The starting design is a 92-residue minibinder modeled against a DUF192 domain-containing protein from Methanosphaera sp.

Target: MAELIIENNNQKITIKLMQAVSFYERMYGLMFQDDVKPLLFIQKLPWRFYGIIHTFFMNETIDIIYISEDNKINETITLKPYRFYVPRRGNIKYIIELPENTLKRYDITLNSKLKVVI

Starting binder: MKREIEKLPKGNYLEIIKDGNELIVTLHIKLPKFEKGIMSLAFTFYEDGEITFKLSVEADNFKFESEEIDVSDFIKNEEEALDFAKNFLLGR

The two are predicted to dock like this:
């Protein structure tokens, strides 16, 4: 089981992550799900175009975090249903899909300190 | 116009269309949760050097087609588009 750990000065927030492993799990992501559960993609190749994300056939908006090999946040985005997004930056090791408003709830920004634990 | 098809595993395929000075490279991905579902990632190379990406999805009664998105800053030539398309299936 993977985890996203977010550190604020004296506070540590842990979010459990399911993993998308197969090509079709990666392509489908959260399609057809009744609720959005946190989902981790571990990228085999860091080129930005492999980080394209879509929300076809979803009913809910999601938050997305793109993370480099150095555990730095490349970018965050909120994506409505029936959209797709091409990330602006390369060197993508992890992509994390989260329920709507997770970024706001935990005040996750580009300067946030976080770590993905496999 | 010349159209070539390269079959890939699991019913996926690569389609290459050359029409004059335009080249279109499309990766077609079978959506197995649908009887007749397909997602298509298309790169069009225009004579003036512009390169665009377009995503389409057709499944059951649903159809979606994006606008063309200028990706000339990210994809520079036919070889990179072909490499992207083939590695999209294998590398992600």

The binder lays its strands across a largely aromatic surface. Its Ile29, Pro32, Lys33 and Phe34 meet a helical stretch of the target running from Phe23 to Phe32. Its Met39, Leu55, Val57, Phe62 and Phe64 cover target loops bearing His54, Phe56, Phe57, Tyr82 and Phe84. A long binder loop and the helix after it lie against the target's Trp47, Phe49 and Tyr50.

The structures here are computer models, so every effect on binding is a prediction, not a measurement. Each candidate is built on and compared with the reference, the best design up to that point.

## Candidate 1: position 62

Q: What does Phe62→Tyr do in the binder's sixth strand?

A: Computed binding stays about the same, and the reference stands. Tyrosine keeps the ring's contacts with target Phe57 and Tyr82 and also reaches Phe56. Elsewhere, binder Arg92 loses a hydrogen bond to the target's Tyr50 backbone but also moves away from the like-charged Arg26, so gains and losses may cancel.

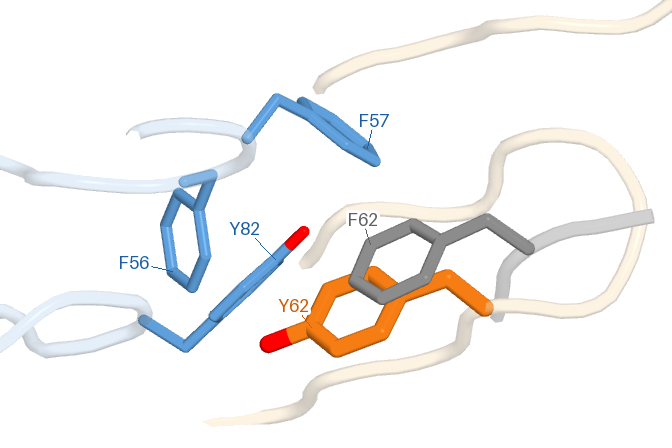
Phe62→Tyr beside target Phe56, Phe57 and Tyr82, with the old side chain gray, the new one orange and target residues blue. The close-ups each come from a single predicted structure, whose polar contacts are dashed; the discussion ignores those that don't recur across predictions.

## Candidate 2: position 74

Q: How does Phe74→Gly fare in the binder's long loop?

A: Computed binding goes up, and this becomes the reference. The phenylalanine rests on target Arg48 and Phe49, whereas glycine makes no lasting contact. Binder Asn87 and Arg92 also stop packing on target Leu45 and Arg26, respectively. These losses do not explain the gain, though glycine's flexibility might let the loop settle more comfortably.

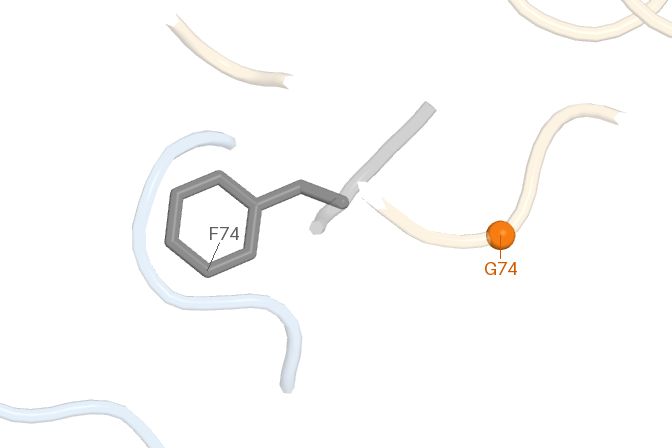
Phe74→Gly, with the old binder overlaid on the new pose and no target residue near enough to draw.

## Candidate 3: position 88

Q: What happens with Phe88→Thr in the binder's helix?

A: Predicted affinity holds level, so the reference stays. Both side chains touch target Tyr50, and threonine's hydroxyl adds a hydrogen bond to it. That bond may simply make up for the smaller nonpolar surface.

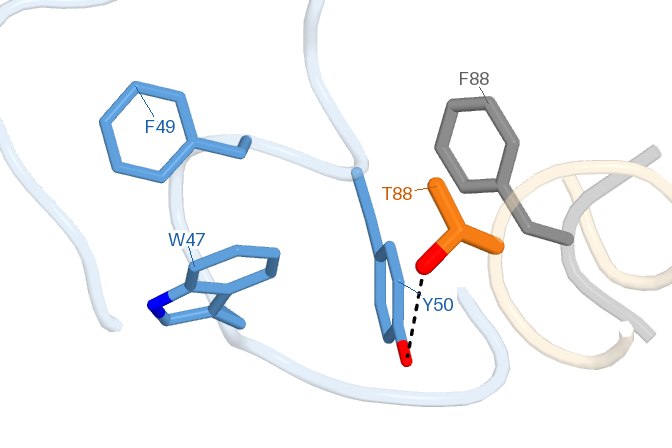
Phe88→Thr near target Trp47, Phe49 and Tyr50.

## Candidate 4: positions 29 and 88

Q: What comes of Ile29→Val + Phe88→Val?

A: The pair is computed to be neutral and is not kept. In the binder's third strand, Val29 meets target Met27 just as isoleucine does, while Val88 takes over the contact with target Tyr50. Smaller hydrophobic side chains appear sufficient to reach both partners.

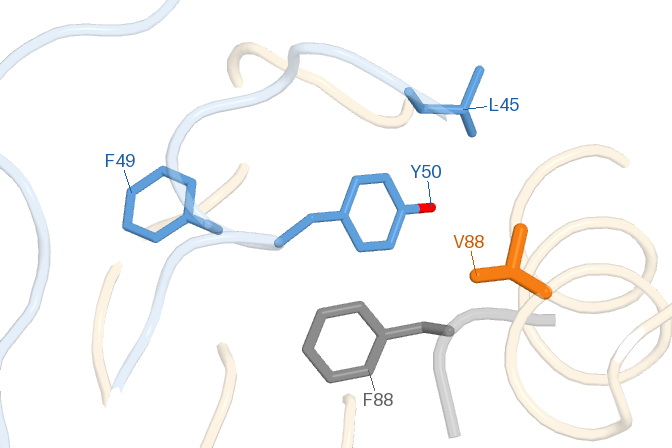
The Phe88→Val change near target Leu45, Phe49 and Tyr50.

## Candidate 5: position 84

Q: How does the binder's helix respond to Phe84→Leu?

A: Computed binding hardly moves, and the reference is unchanged. Phenylalanine spans target Trp47 and Tyr50. Leucine gives up Trp47 but stays on Tyr50 and adds a hydrogen bond involving the backbone. Other contacts come and go around the interface, with no evident net benefit.

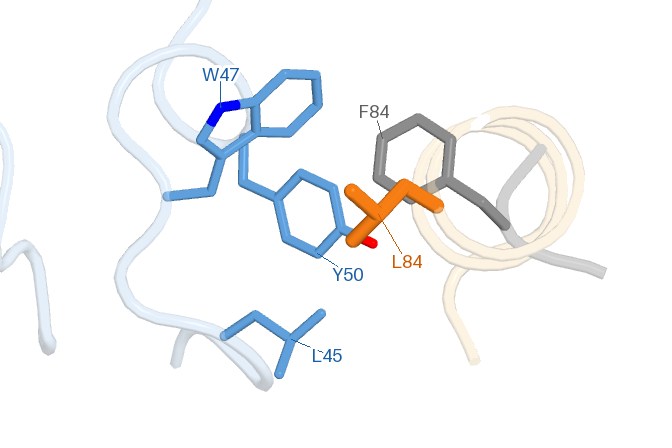
Binder Phe84→Leu alongside target Leu45, Trp47 and Tyr50.

## Candidate 6: position 88

Q: What is the effect of Phe88→Asn?

A: This is an equally good predicted binder, and the reference remains. Asparagine lies against target Tyr50 in place of the ring. With threonine, valine and asparagine all tolerated, binder position 88 seems to need neither bulk nor aromatic character in this reference.

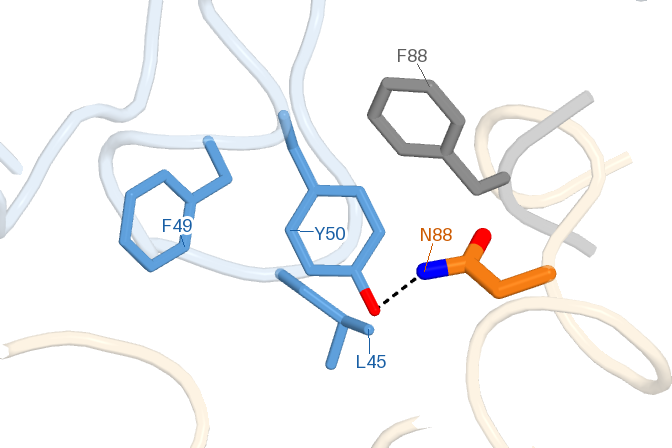
Phe88→Asn next to target Leu45, Phe49 and Tyr50.

## Candidate 7: positions 53 and 55

Q: What follows from Phe53→Leu + Leu55→Asn in the binder's fifth strand?

A: Affinity is expected to stay much as it is, and neither change is adopted. Leu53 only grazes target Ile52, which phenylalanine packs against, while Asn55 retains leucine's contact with target Phe84. New contacts elsewhere may compensate: binder Asn12 hydrogen-bonds to target Tyr24, and binder Phe88 reaches Trp47 and Phe49.

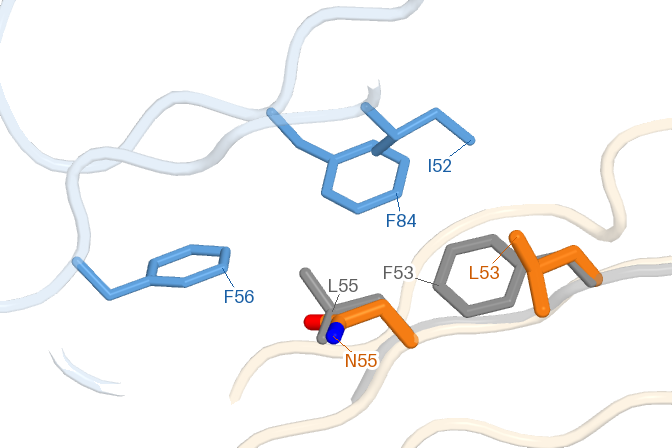
Phe53→Leu + Leu55→Asn with target Ile52, Phe56 and Phe84.

## Candidate 8: position 64

Q: What does Phe64→Thr do in the binder's sixth strand?

A: It is predicted to destabilize the complex and is dropped. The phenylalanine bridges target Phe56 and Phe84, but threonine reaches only Phe56. A backbone hydrogen bond between binder Lys30 and target Tyr28 also disappears. A short, polar side chain probably leaves this aromatic patch poorly covered.

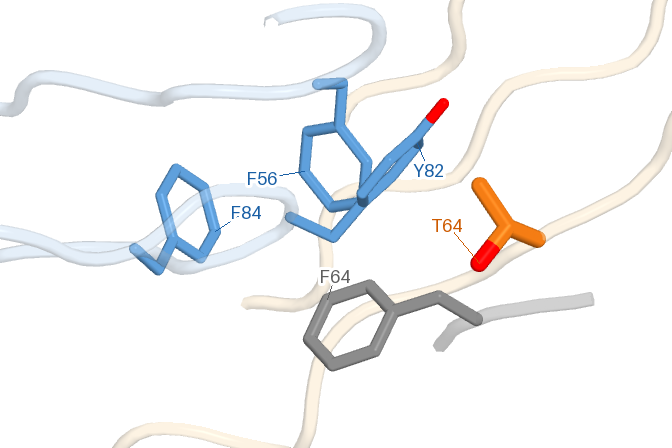
Phe64→Thr facing target Phe56, Tyr82 and Phe84.

## Candidate 9: position 92

Q: How does Arg92→Gln fare at the binder's C-terminus?

A: Computed binding is essentially unchanged, as is the reference. Arginine leans on target Tyr50, whereas glutamine merely brushes target Val21 and Lys44. Neither the terminal side chain's charge nor its packing seems to contribute much.

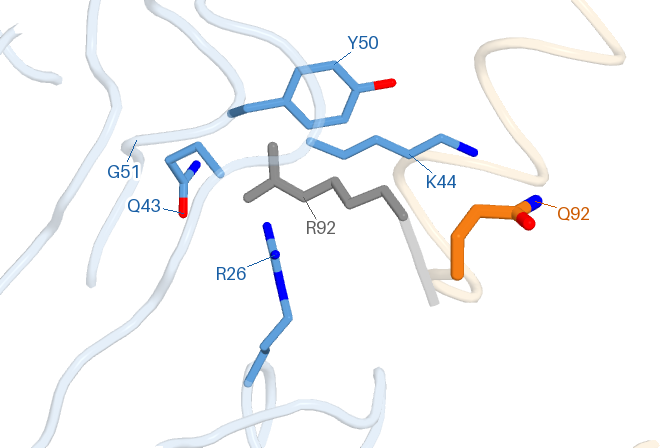
Arg92→Gln near target Arg26, Lys44 and Tyr50.

## Candidate 10: position 71

Q: What happens with Val71→Leu in the binder's long loop?

A: The change is computed to be neutral and is set aside. Leucine sits against target Trp47 and Phe49, just as valine does, while binder Phe53 slips off target Ile52. The extra carbon finds no new partner, and either aliphatic side chain seems to suit these rings.

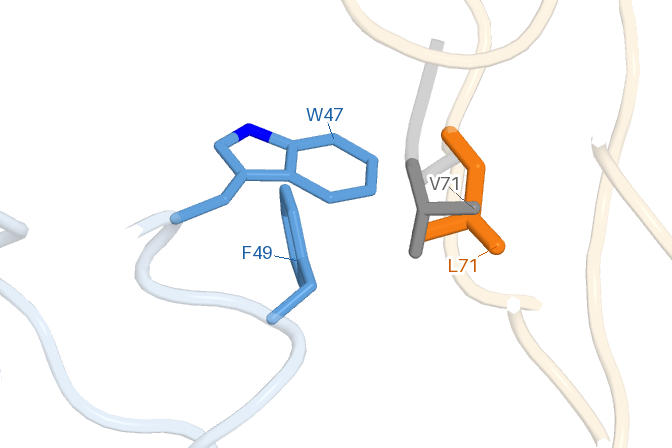
Val71→Leu against target Trp47 and Phe49.

## Candidate 11: positions 12 and 53

Q: What comes of Asn12→Asp + Phe53→Tyr?

A: Together they are expected to enhance affinity, and both enter the reference. In the binder's second strand, Asn12 only skims the target's helical stretch. Asp12 hydrogen-bonds to both Tyr24 and Tyr28 there and packs against Tyr24. A carboxylate is a good acceptor for tyrosine hydroxyls.

Binder Tyr53, by contrast, has less contact with target Ile52 than phenylalanine does. Binder Ile29 and Met39 gain target Phe57, while binder Lys33 and Phe34 leave target Phe32. This candidate alone cannot divide the credit between its two changes.

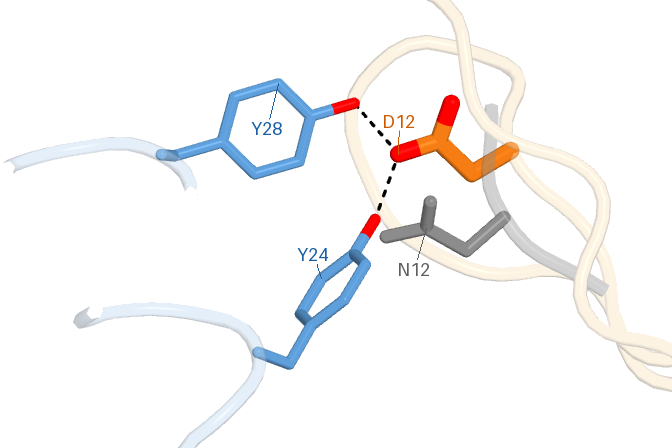
Asn12→Asp with target Tyr24 and Tyr28, the old binder overlaid on the new pose.

## Candidate 12: position 39

Q: What is the effect of Met39→Ile in the binder's fourth strand?

A: Computed binding goes down, so methionine stays. Its long, flexible side chain touches target His54, Phe56 and Phe57, while isoleucine keeps only Phe57. Binder Leu55 picks up Phe56, apparently without making up the loss. Reach and shape seem to matter here, since both residues are hydrophobic.

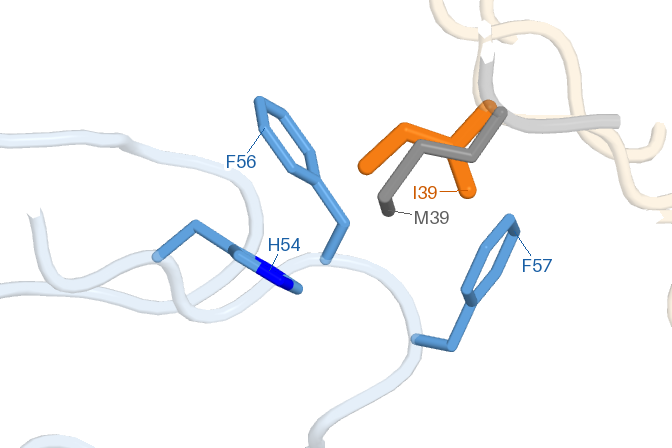
Met39→Ile beside target His54, Phe56 and Phe57.

## Candidate 13: position 62

Q: How does Phe62→Tyr fare on the current reference?

A: It is predicted to stabilize the complex and is carried forward. Either ring packs against target Phe56 and Tyr82, so the local contacts do not explain the gain. The differences lie elsewhere: binder Ile29 adds target Tyr28 and Met31, and binder Leu55 adds Phe56. The same change is neutral in the starting design, suggesting that its value depends on the surrounding sequence and pose.

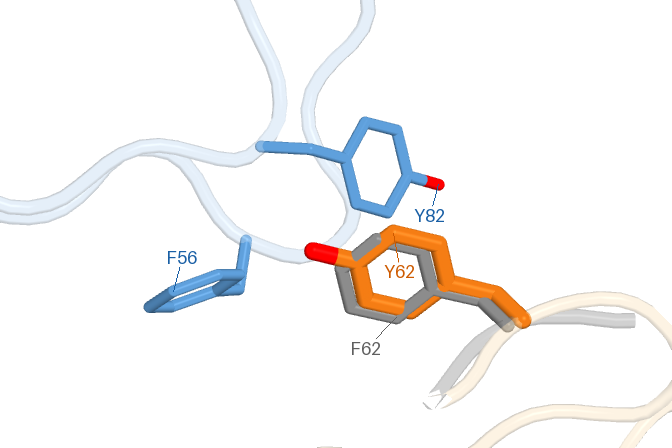
Phe62→Tyr with target Phe56 and Tyr82.

## Candidate 14: position 12

Q: What does Asp12→Asn do?

A: It makes a poorer predicted binder, and the reference keeps aspartate. The hydrogen bonds to target Tyr24 and Tyr28 vanish, leaving asparagine in only glancing contact with Tyr28. Binder Lys10 loses that ring too. The two side chains are nearly the same size, so this single reversal points to the carboxylate as the useful feature.

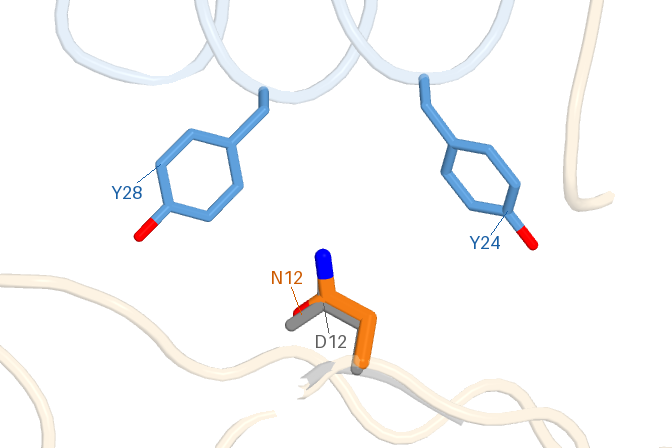
Asp12→Asn near target Tyr24 and Tyr28.

## Candidate 15: position 9

Q: What happens with Pro9→Lys in the binder's first strand?

A: Predicted affinity stays level, and proline is retained. Lysine preserves the packing on target Tyr24 and forms a salt bridge with target Glu25. However, a backbone hydrogen bond to Tyr24 goes, as does binder Ile29's contact with target Met31. The charge pair may only offset those losses.

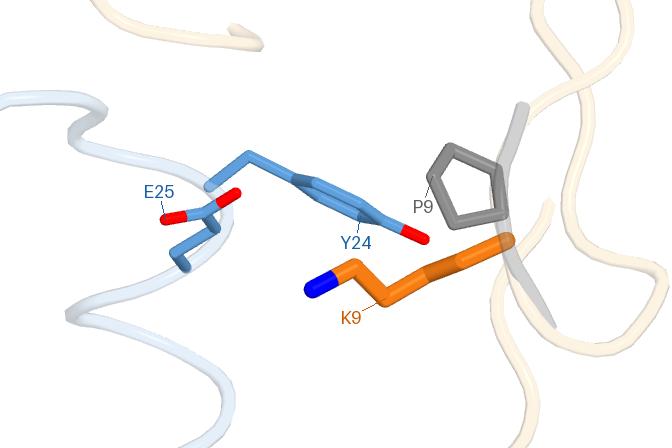
Pro9→Lys beside target Tyr24 and Glu25.

## Candidate 16: position 53

Q: What follows from Tyr53→Phe?

A: The change is computed to be favorable and joins the reference. Both rings sit at the fringe of target Ile52, and binder Ile29 loses target Tyr28 and Met31, so the contacts offer no explanation. The result does suggest that candidate 11 owes its predicted gain to Asp12 rather than Tyr53.

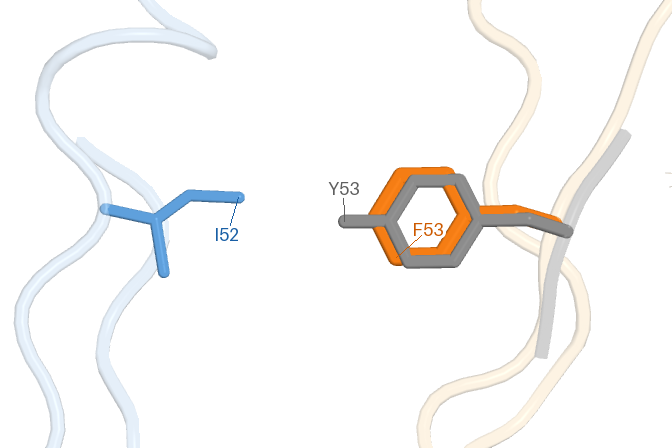
Tyr53→Phe next to target Ile52.

## Candidate 17: positions 31 and 55

Q: How does Leu31→Phe + Leu55→Ala fare?

A: The pair is expected to reduce affinity and is discarded. In the binder's third strand, Leu31 rests on target Phe57, whereas Phe31 packs on target Tyr28 and makes a backbone hydrogen bond with it. Ala55 keeps target Phe84 but loses Phe56, and binder Met39 comes off Phe57. Despite some new contacts, disturbed packing over Phe56 and Phe57 is a plausible cause, though neither change can be blamed alone.

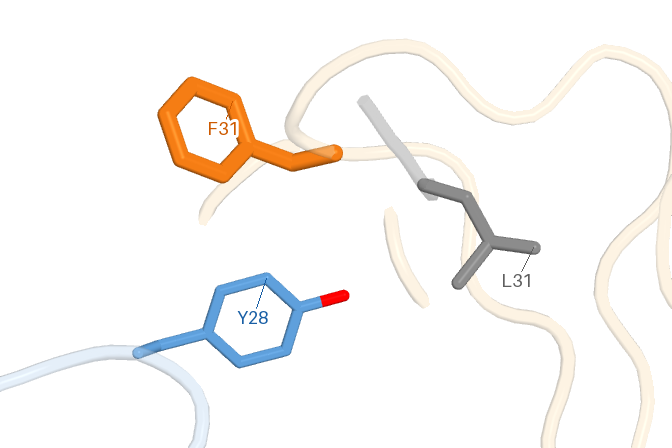
Leu31→Phe with target Tyr28, the old binder overlaid on the new pose.

## Candidate 18: positions 10 and 12

Q: What comes of Lys10→Ile + Asp12→Ala?

A: Computed binding goes down sharply, and the reference stands. The binder shifts on the target, with its loop residue 10 leaving target Tyr28 for Phe23 and Tyr24. Ala12 cannot make aspartate's hydrogen bonds and has no stable contact. Binder Ile29 and Met39 also lose target Phe57 and Phe56, respectively. Removing the carboxylate probably contributes, as candidate 14 suggests, but Ile10 may share responsibility.

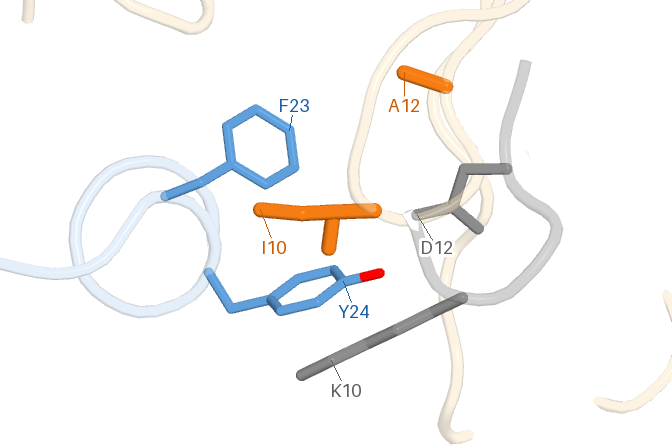
Lys10→Ile + Asp12→Ala near target Phe23 and Tyr24, the old binder overlaid on the new pose.

## The resulting design

Candidate 16 is the best overall. It is a far better predicted binder than the start, and its interface is modeled with confidence. It carries Asn12→Asp + Phe62→Tyr + Phe74→Gly, with position 53 back at its original phenylalanine.

Final binder: MKREIEKLPKGDYLEIIKDGNELIVTLHIKLPKFEKGIMSLAFTFYEDGEITFKLSVEADNYKFESEEIDVSDGIKNEEEALDFAKNFLLGR

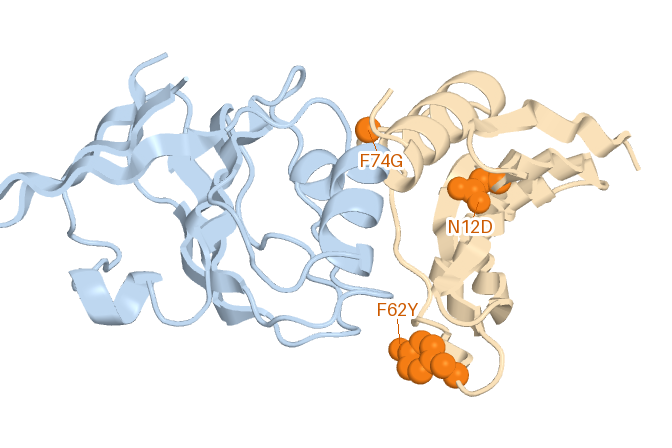
The whole final complex, with the target pale blue, the binder pale orange and side chains that differ from the start as orange spheres.

## What this target wants

The predictions favor a hydrophobic center with a polar anchor beside it. The anchor is binder Asp12, whose carboxylate hydrogen-bonds to target Tyr24 and Tyr28. At the center, target His54, Phe56, Phe57 and Phe84 are best covered by a long, flexible methionine at binder position 39 and an aromatic ring at 64, supported by Ile29, Leu31, Leu55 and Val57. In this setting, the models also prefer tyrosine at binder position 62, against target Phe56 and Tyr82.

The side facing target Trp47, Phe49 and Tyr50 looks more forgiving. Binder positions 71, 84, 88 and 92 accept the substitutions tried with little computed effect. Glycine is favored over phenylalanine at binder position 74, and phenylalanine over tyrosine at 53, for reasons the contacts leave open.

The predictions argue against removing the binder's carboxylate at 12, putting a shorter, branched side chain at 39, replacing the ring at 64 with a small polar residue, or combining a larger residue at 31 with a smaller one at 55.